Client: The target is a DUF3343 domain-containing protein from Intestinibacter: MNEMYIISFNSTHQAIKCDKVFGKNEMDYAVLPTPREITQSCGISIKFSIENIDNVKEIIDENQIEYKGMYKIFKQDGKKQVEEIN

The starting nanobody, numbered sequentially along its chain, is: QVQLVESGGGLVRPGGSLRLSCAASGSIFGIANFGWYRQAPGKQRELVARIYVIGMIFYADSVKGRFTISRDNAKNAVYLQMNSLKPEDTAVYYCNAQSADEDISIYWGQGTQVTVSS

Backbone model:
């Protein structure tokens, strides 16, 4: 449980579109409130498993889903850290 | 551990109404998004409606204005009120829950058949 990976979005519409598309592909994911550490994003994000990152990127590209970024959130020395992943 | 049980399906004429219920067991209420999916023979399942933990609700365009999703936290139940049913609504309907608490957890019910036919 040392880390989680999320997709953040510029709009709720795009987040919901992603929810619909990921649900069709039977991928492990869940919609969650956007973590406070991620700014300038709509209030919902999608958590995914890093093992699926290539599949996640492929599905997003195929369906032209617009997102803000993908982030790794983890604790280091008791402090939350956020790294953008590409 | 967590179980979702659907009920309320059946045979109904076009224009009729049905109310589906999903009883959730386990301690996922308050931390899970709940949805209804449907799958017609030979088709991929599709998201029909979802009620998110933050209170937001989604409906597929094909059911908007006819279907209403709701939840009762006291009864640990989610409902789908289906009005003005069409033959195209014929499918197996599944209750779905997803939680992002510690790990991603996805739960599915066994499904309930809805048939809209004259």
């Amino acid at each position: 449980m040392n880390e989680m990976y999320i997709i953040s979005f510029n709009s709720t519409h795009q987040a919901i579109k992603c929810d619909k598309v990921f649900g069709k592909n039977e991928m492990d994911y869940a919609v969650l409130p956007t973590p406070r550490e991620i700014t300038q994003s709509c209030g919902i994000s999608i958590k995914f498993s890093i093992e699926n990152i290539d599949n996640v990127k492929e599905i997003i590209d195929e369906n032209q889903i617009e997102y803000k970024g993908m982030y790794k959130i983890f604790k280091q020395d008791g402090k939350k850290q956020v790294e953008e992943i590409n | 551990q967590v179980q979702l049980v659907e009920s309320g399906g059946g045979l109904v004429r076009p224009g009729g109404s049905l109310r589906l219920s999903c009883a959730a067991s386990g301690s996922i209420f308050g931390i899970a998004n709940f949805g209804w999916y449907r799958q017609a023979p030979g088709k991929q399942r599709e998201l029909v409606a979802r009620i998110y933990v933050i209170g937001m609700i989604f409906y597929a365009d094909s059911v908007k204005g006819r279907f209403t999703i709701s939840r009762d936290n006291a009864k640990n139940a989610v409902y789908l009120q289906m009005n003005s049913l069409k033959p195209e609504d014929t499918a197996v309907y599944y209750c779905n829950a997803q939680s992002a608490d510690e790990d991603i957890s996805i739960y599915w019910g066994q499904g309930t058949q809805v048939t809209v036919s004259s």

Consultant: All structures and binding changes here are computed predictions, not experimental observations.

Client: Are the binder replacements D101->G and I104->P a gain-of-affinity pair?

Consultant: Yes, predicted affinity improves, and this design becomes the current lead. In CDR3, D101 has no stable contact, whereas the G101 backbone hydrogen-bonds to target K47. P104 keeps the isoleucine's packing against target Y29, K47 and F48, though not D28. Binder Q98 gains hydrogen bonds to target D19 and Y29. Flexible glycine and rigid proline may together shape the loop to fit.

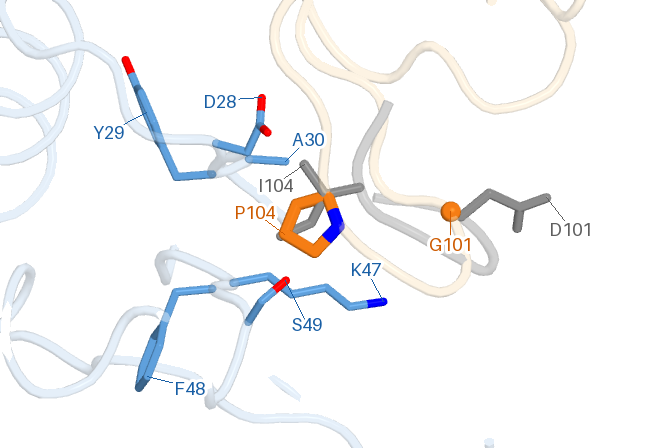
D101->G and I104->P near target Y29, K47 and F48, with old side chains gray, new ones orange and target residues blue. Each close-up shows one of several predicted models, with close polar atoms joined by dashes; the text counts only contacts that most of the models share.

Client: Is V53->F with F58->R favourable or unfavourable for binding?

Consultant: Strongly unfavourable, as modelled. In the current lead's CDR2, V53 rests against target P33, and F58 against target I16 and K20. The variant has no reliable pose, so crowding at 53 and charge repulsion near target K20 are only possibilities.

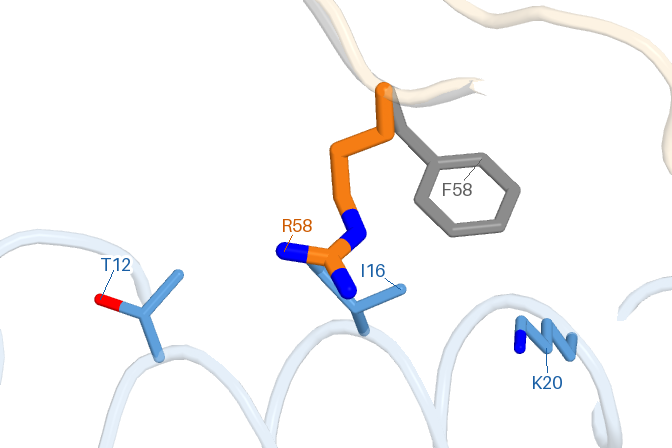
F58->R laid onto the earlier pose, beside target T12, I16 and K20.

Client: How do R50->N and S105->K affect the thermodynamic favourability of binding?

Consultant: It goes down sharply in the prediction, with no dependable pose. CDR2's R50 forms a salt bridge with target D19, while CDR3's S105 only grazes target D28 and Y29. Short, neutral asparagine cannot preserve that bridge, which plausibly explains the loss.

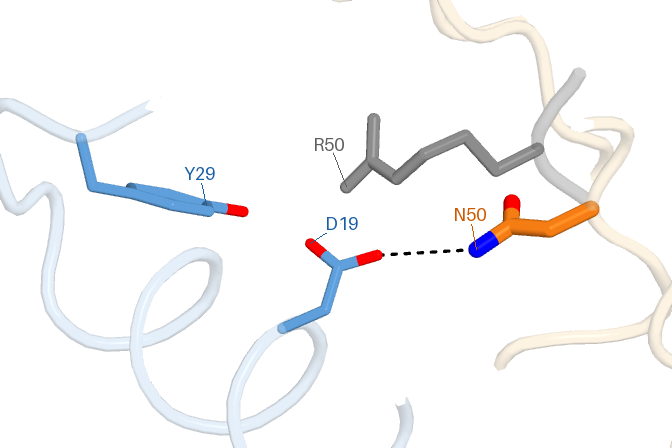
R50->N beside target D19 and Y29.

Client: Is N33->M with P104->V harmful or helpful?

Consultant: Very harmful, according to the prediction. CDR1's N33 hydrogen-bonds to the backbone of target V31, a role methionine's side chain cannot readily fill. Valine also replaces the proline lying against target Y29, K47 and F48. The variant cannot be placed confidently, and either replacement could contribute.

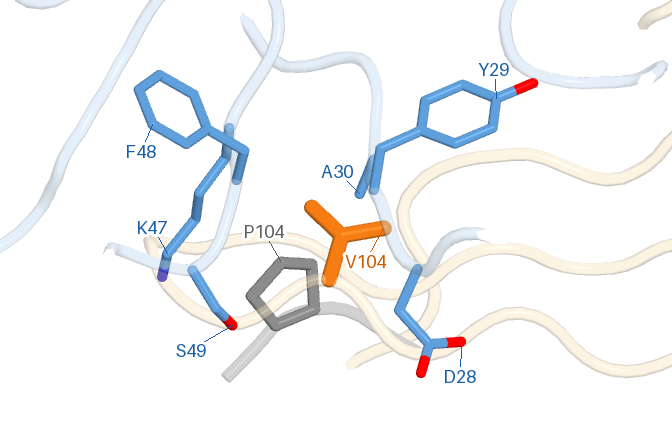
P104->V laid onto the earlier pose, near target Y29, K47 and F48.

Client: If Q98->I and P104->S were the only differences from the current lead, would binding remain the same?

Consultant: No, it is expected to decrease greatly. In CDR3, I98 packs against target Y29, A30 and V31 but lacks glutamine's hydrogen bonds to target D19, Y29 and the V31 backbone. S104 trades proline's packing for a hydrogen bond to target K47. Binder G101 and I106 lose their backbone bonds too, suggesting that the whole loop is less well anchored.

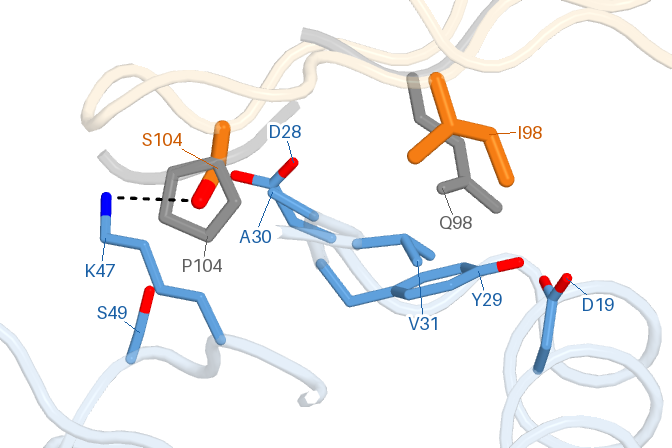
Q98->I and P104->S with target D19, Y29, V31 and K47.

Client: Do E102->H and I106->T bring a gain in affinity?

Consultant: No, predicted affinity is about unchanged, so the current lead stays. In CDR3, E102 only brushes target K47, whereas H102 lies against target M1. T106 keeps isoleucine's backbone bond to target D28 and its contact with Y29, exchanging D28 packing for a hydrogen bond to the target's M27 backbone. These exchanges may roughly cancel.

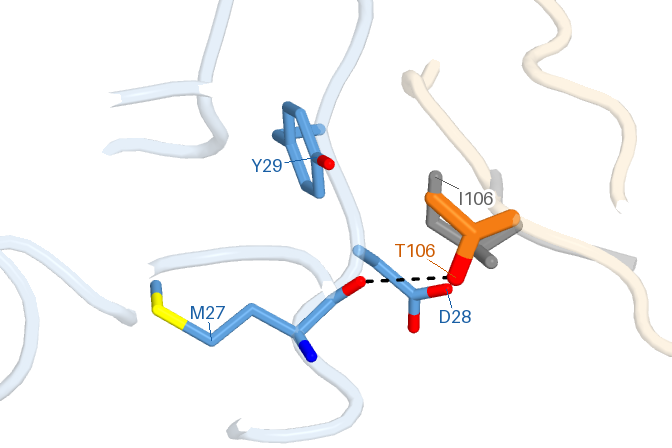
I106->T beside target M27, D28 and Y29.

Client: State whether I54->F with P104->V is favourable or unfavourable.

Consultant: Neither; it looks neutral in the prediction and is not kept. CDR2's I54 contacts target P33 and I44, and the larger phenylalanine also reaches V31 and L32. V104 retains proline's partners and adds target D28. The extra packing brings no clear gain, but valine's tolerance here points to N33->M as the likelier problem earlier.

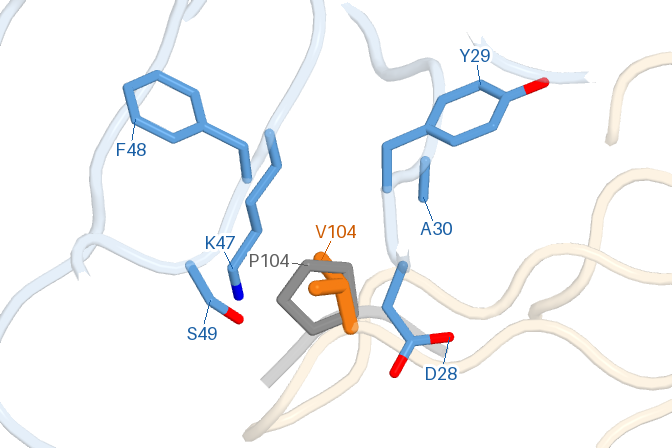
P104->V with target D28, Y29, K47 and F48.

Client: What do N33->K and Y52->F do to the favourability of binding?

Consultant: Computed favourability falls steeply, and no trustworthy pose emerges. CDR2's Y52 packs against target V31 and hydrogen-bonds to target D19; phenylalanine lacks the hydroxyl for that bond. Lysine may also be too long to reproduce binder N33's bond to the target backbone.

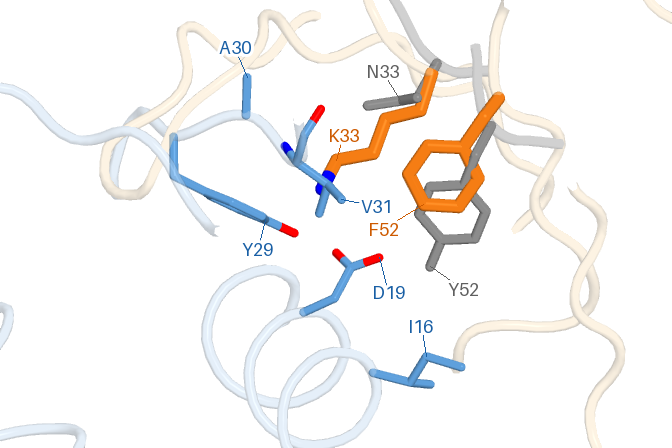
N33->K and Y52->F laid onto the earlier pose, near target D19 and V31.

Client: Are M56->Q and I106->L harmful or helpful?

Consultant: Very harmful, as modelled. CDR2's M56 touches target T12, I16 and I44, while the more polar glutamine loses I44. L106 makes no lasting contact where isoleucine holds target D28 and Y29. The pose shifts, separating binder F58 from target K20 and breaking binder Q98's bonds to target D19 and Y29. Added packing by binder Y52 apparently cannot compensate.

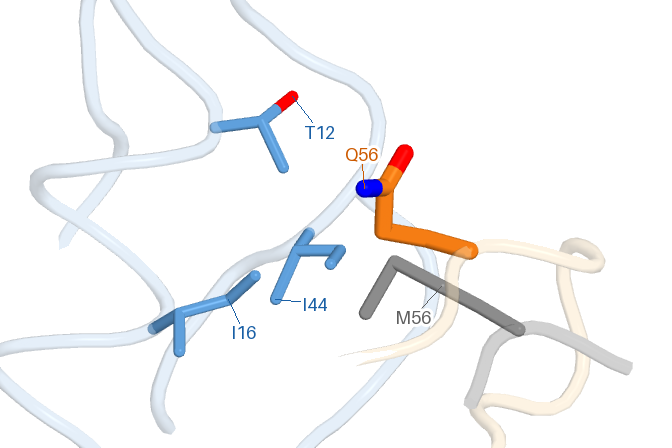
M56->Q beside target T12, I16 and I44.

Client: With only Y52->E and E102->V changed, would binding remain the same?

Consultant: No, predicted binding drops heavily, leaving no convincing pose. Glutamate at 52 removes the ring that meets target V31 and would put a negative charge near target D19. That seems more damaging than losing binder E102's faint contact with target K47, though the effects are not separated.

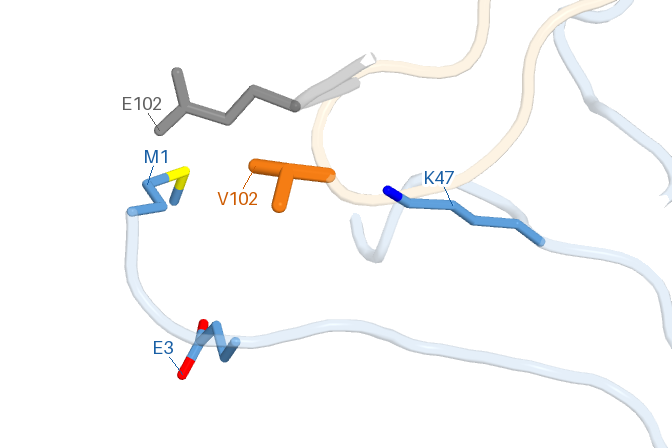
E102->V laid onto the earlier pose, near target M1, E3 and K47.

Client: Is A32->Y with A100->G a gain-of-affinity combination?

Consultant: No, it greatly reduces predicted affinity, and the pose is uncertain. CDR1's A32 only skims target V31, as CDR3's A100 does target A30 and K47, so the contacts explain little. Tyrosine might crowd the interface, or a second consecutive glycine might loosen CDR3.

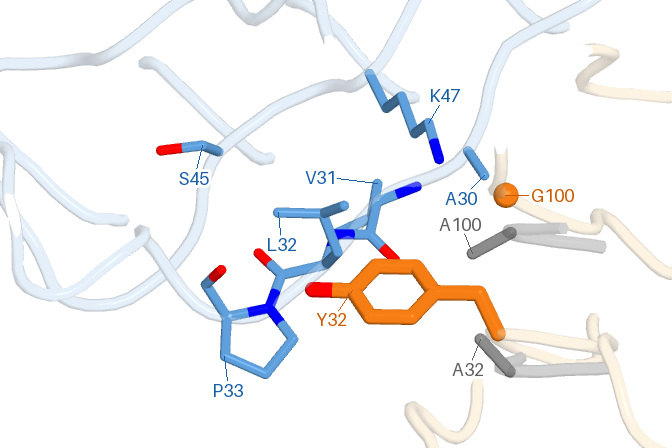
A32->Y and A100->G laid onto the earlier pose, near target A30, V31 and K47.

Client: Is I54->F with E102->K favourable or unfavourable?

Consultant: Neither; modelled binding is about level, and the current lead stands. F54 again extends its packing to target V31 and L32. K102 and binder A100 hydrogen-bond to target K47 through their backbones, which needs no particular side-chain charge. In neither pairing does extra bulk at 54 bring an evident benefit.

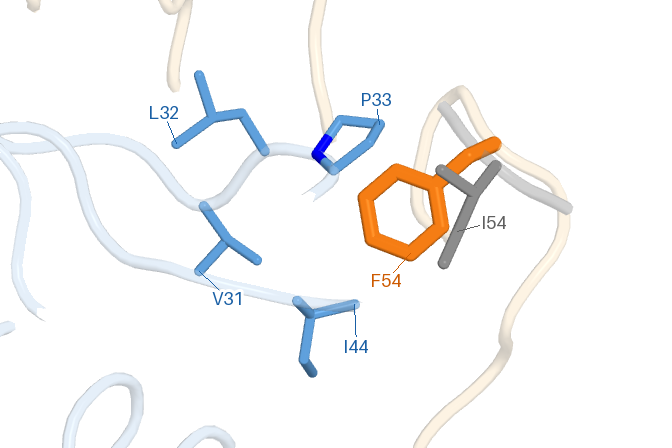
I54->F with target V31, L32, P33 and I44.

Client: How is the favourability of binding affected by S99->T and I106->V?

Consultant: It is predicted to go down a long way, with no settled pose. In CDR3, S99 scarcely meets target A30, while I106 lies against target D28 and Y29. Threonine's branch might distort the loop, or the smaller valine might weaken that packing.

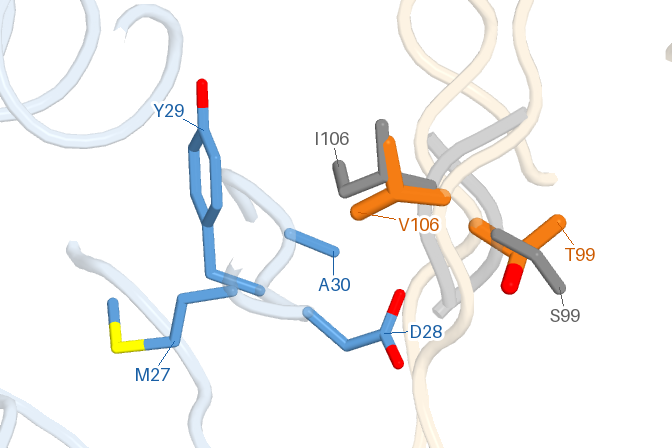
S99->T and I106->V laid onto the earlier pose, near target D28, Y29 and A30.

Client: Is N33->G with I106->E harmful or helpful?

Consultant: Very harmful, the prediction suggests, and no reliable pose remains. Glycine removes the side chain that bonds to target V31's backbone, while glutamate would swap hydrophobic packing for a like charge beside target D28. Either could be responsible.

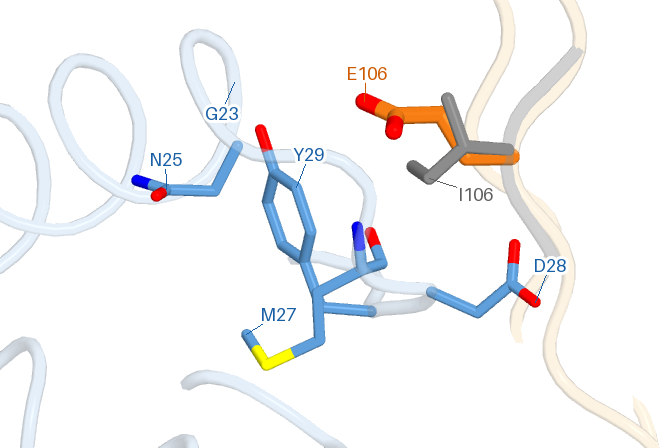
I106->E laid onto the earlier pose, near target M27, D28 and Y29.

Client: If A100->V and G101->F were the only differences, would binding stay the same?

Consultant: No, it is expected to decrease substantially. V100 turns alanine's glancing contacts into packing against target A30 and a backbone bond to target K47. F101, however, loses glycine's bond to that lysine and hardly touches it. The loop may need a backbone shape that glycine adopts more easily.

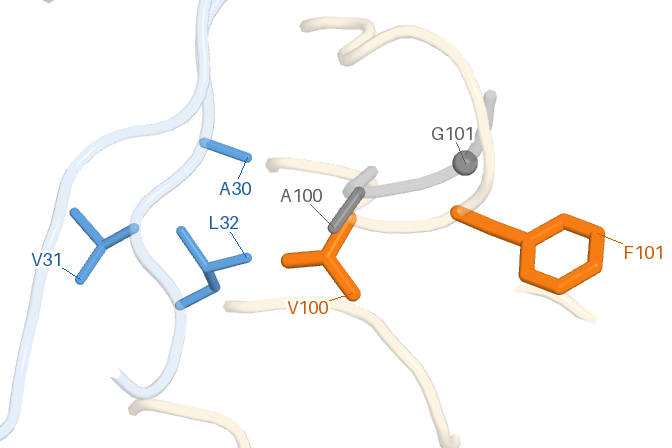
A100->V and G101->F beside target A30, V31 and L32.

Client: Are D103->P and S105->K a gain-of-affinity pair?

Consultant: Yes, predicted affinity improves, making this the current lead. In CDR3, K105 forms a salt bridge with target D28, which serine only grazes. P103, like the aspartate, hardly touches target S49, but may stiffen the loop. Target K47 gains a salt bridge with binder E102 and a bond to binder A100's backbone. Binder Y37 now meets target G23, while binder I54 leaves target I44. Neither replacement earns sole credit, but R50->N now looks the likelier culprit in the earlier S105->K design.

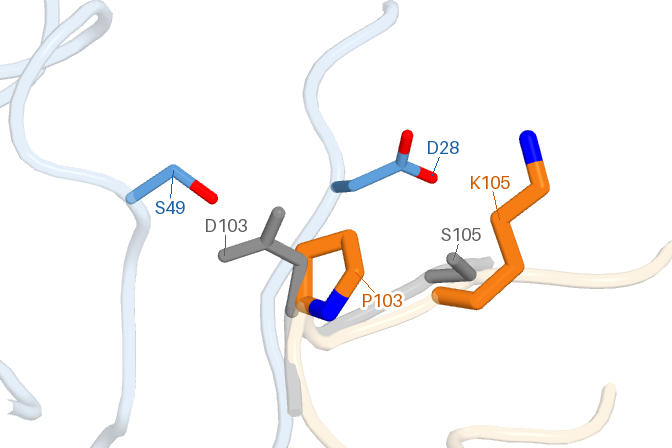
D103->P and S105->K with target D28 and S49.

Client: Which design is best overall?

Consultant: The one carrying D101->G, D103->P, I104->P and S105->K, predicted to bind far better than the start and with a confidently modelled interface: QVQLVESGGGLVRPGGSLRLSCAASGSIFGIANFGWYRQAPGKQRELVARIYVIGMIFYADSVKGRFTISRDNAKNAVYLQMNSLKPEDTAVYYCNAQSAGEPPKIYWGQGTQVTVSS

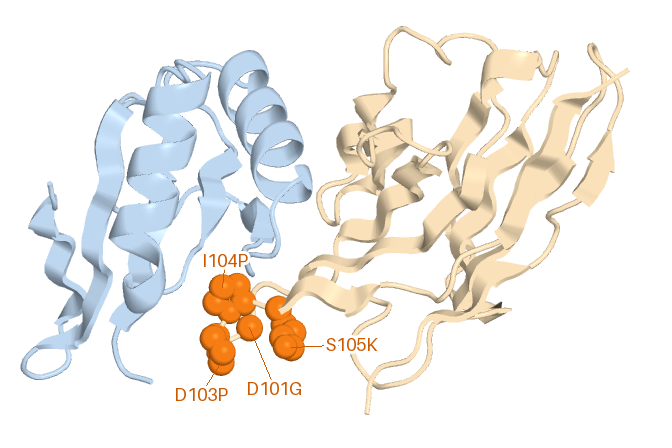
The whole final complex, with the target pale blue, the binder pale orange and side chains that differ from the start as orange spheres.

Client: What does this target want from a binder?

Consultant: The predictions favour a polar core, with binder R50, Y52 and Q98 engaging target D19, and the amides of binder N33 and Q98 bonding to target V31's backbone. Beside it, they favour hydrophobic side chains at binder 54, 56 and 58, covering target P33, I44 and I16.

In CDR3, they favour glycine at 101 and prolines at 103 and 104, with P104 and I106 against target Y29. Complementary charges complete the fit: binder K105 for target D28, and binder E102 for target K47.

Binder positions 54, 102 and 104 tolerate some variation, and 106 accepts threonine. The predictions disfavour designs that strip the core's hydrogen bonds, put like charges together, or add bulk at binder 32, 53 or 101. Because the replacements come in pairs, each single-position preference remains an inference.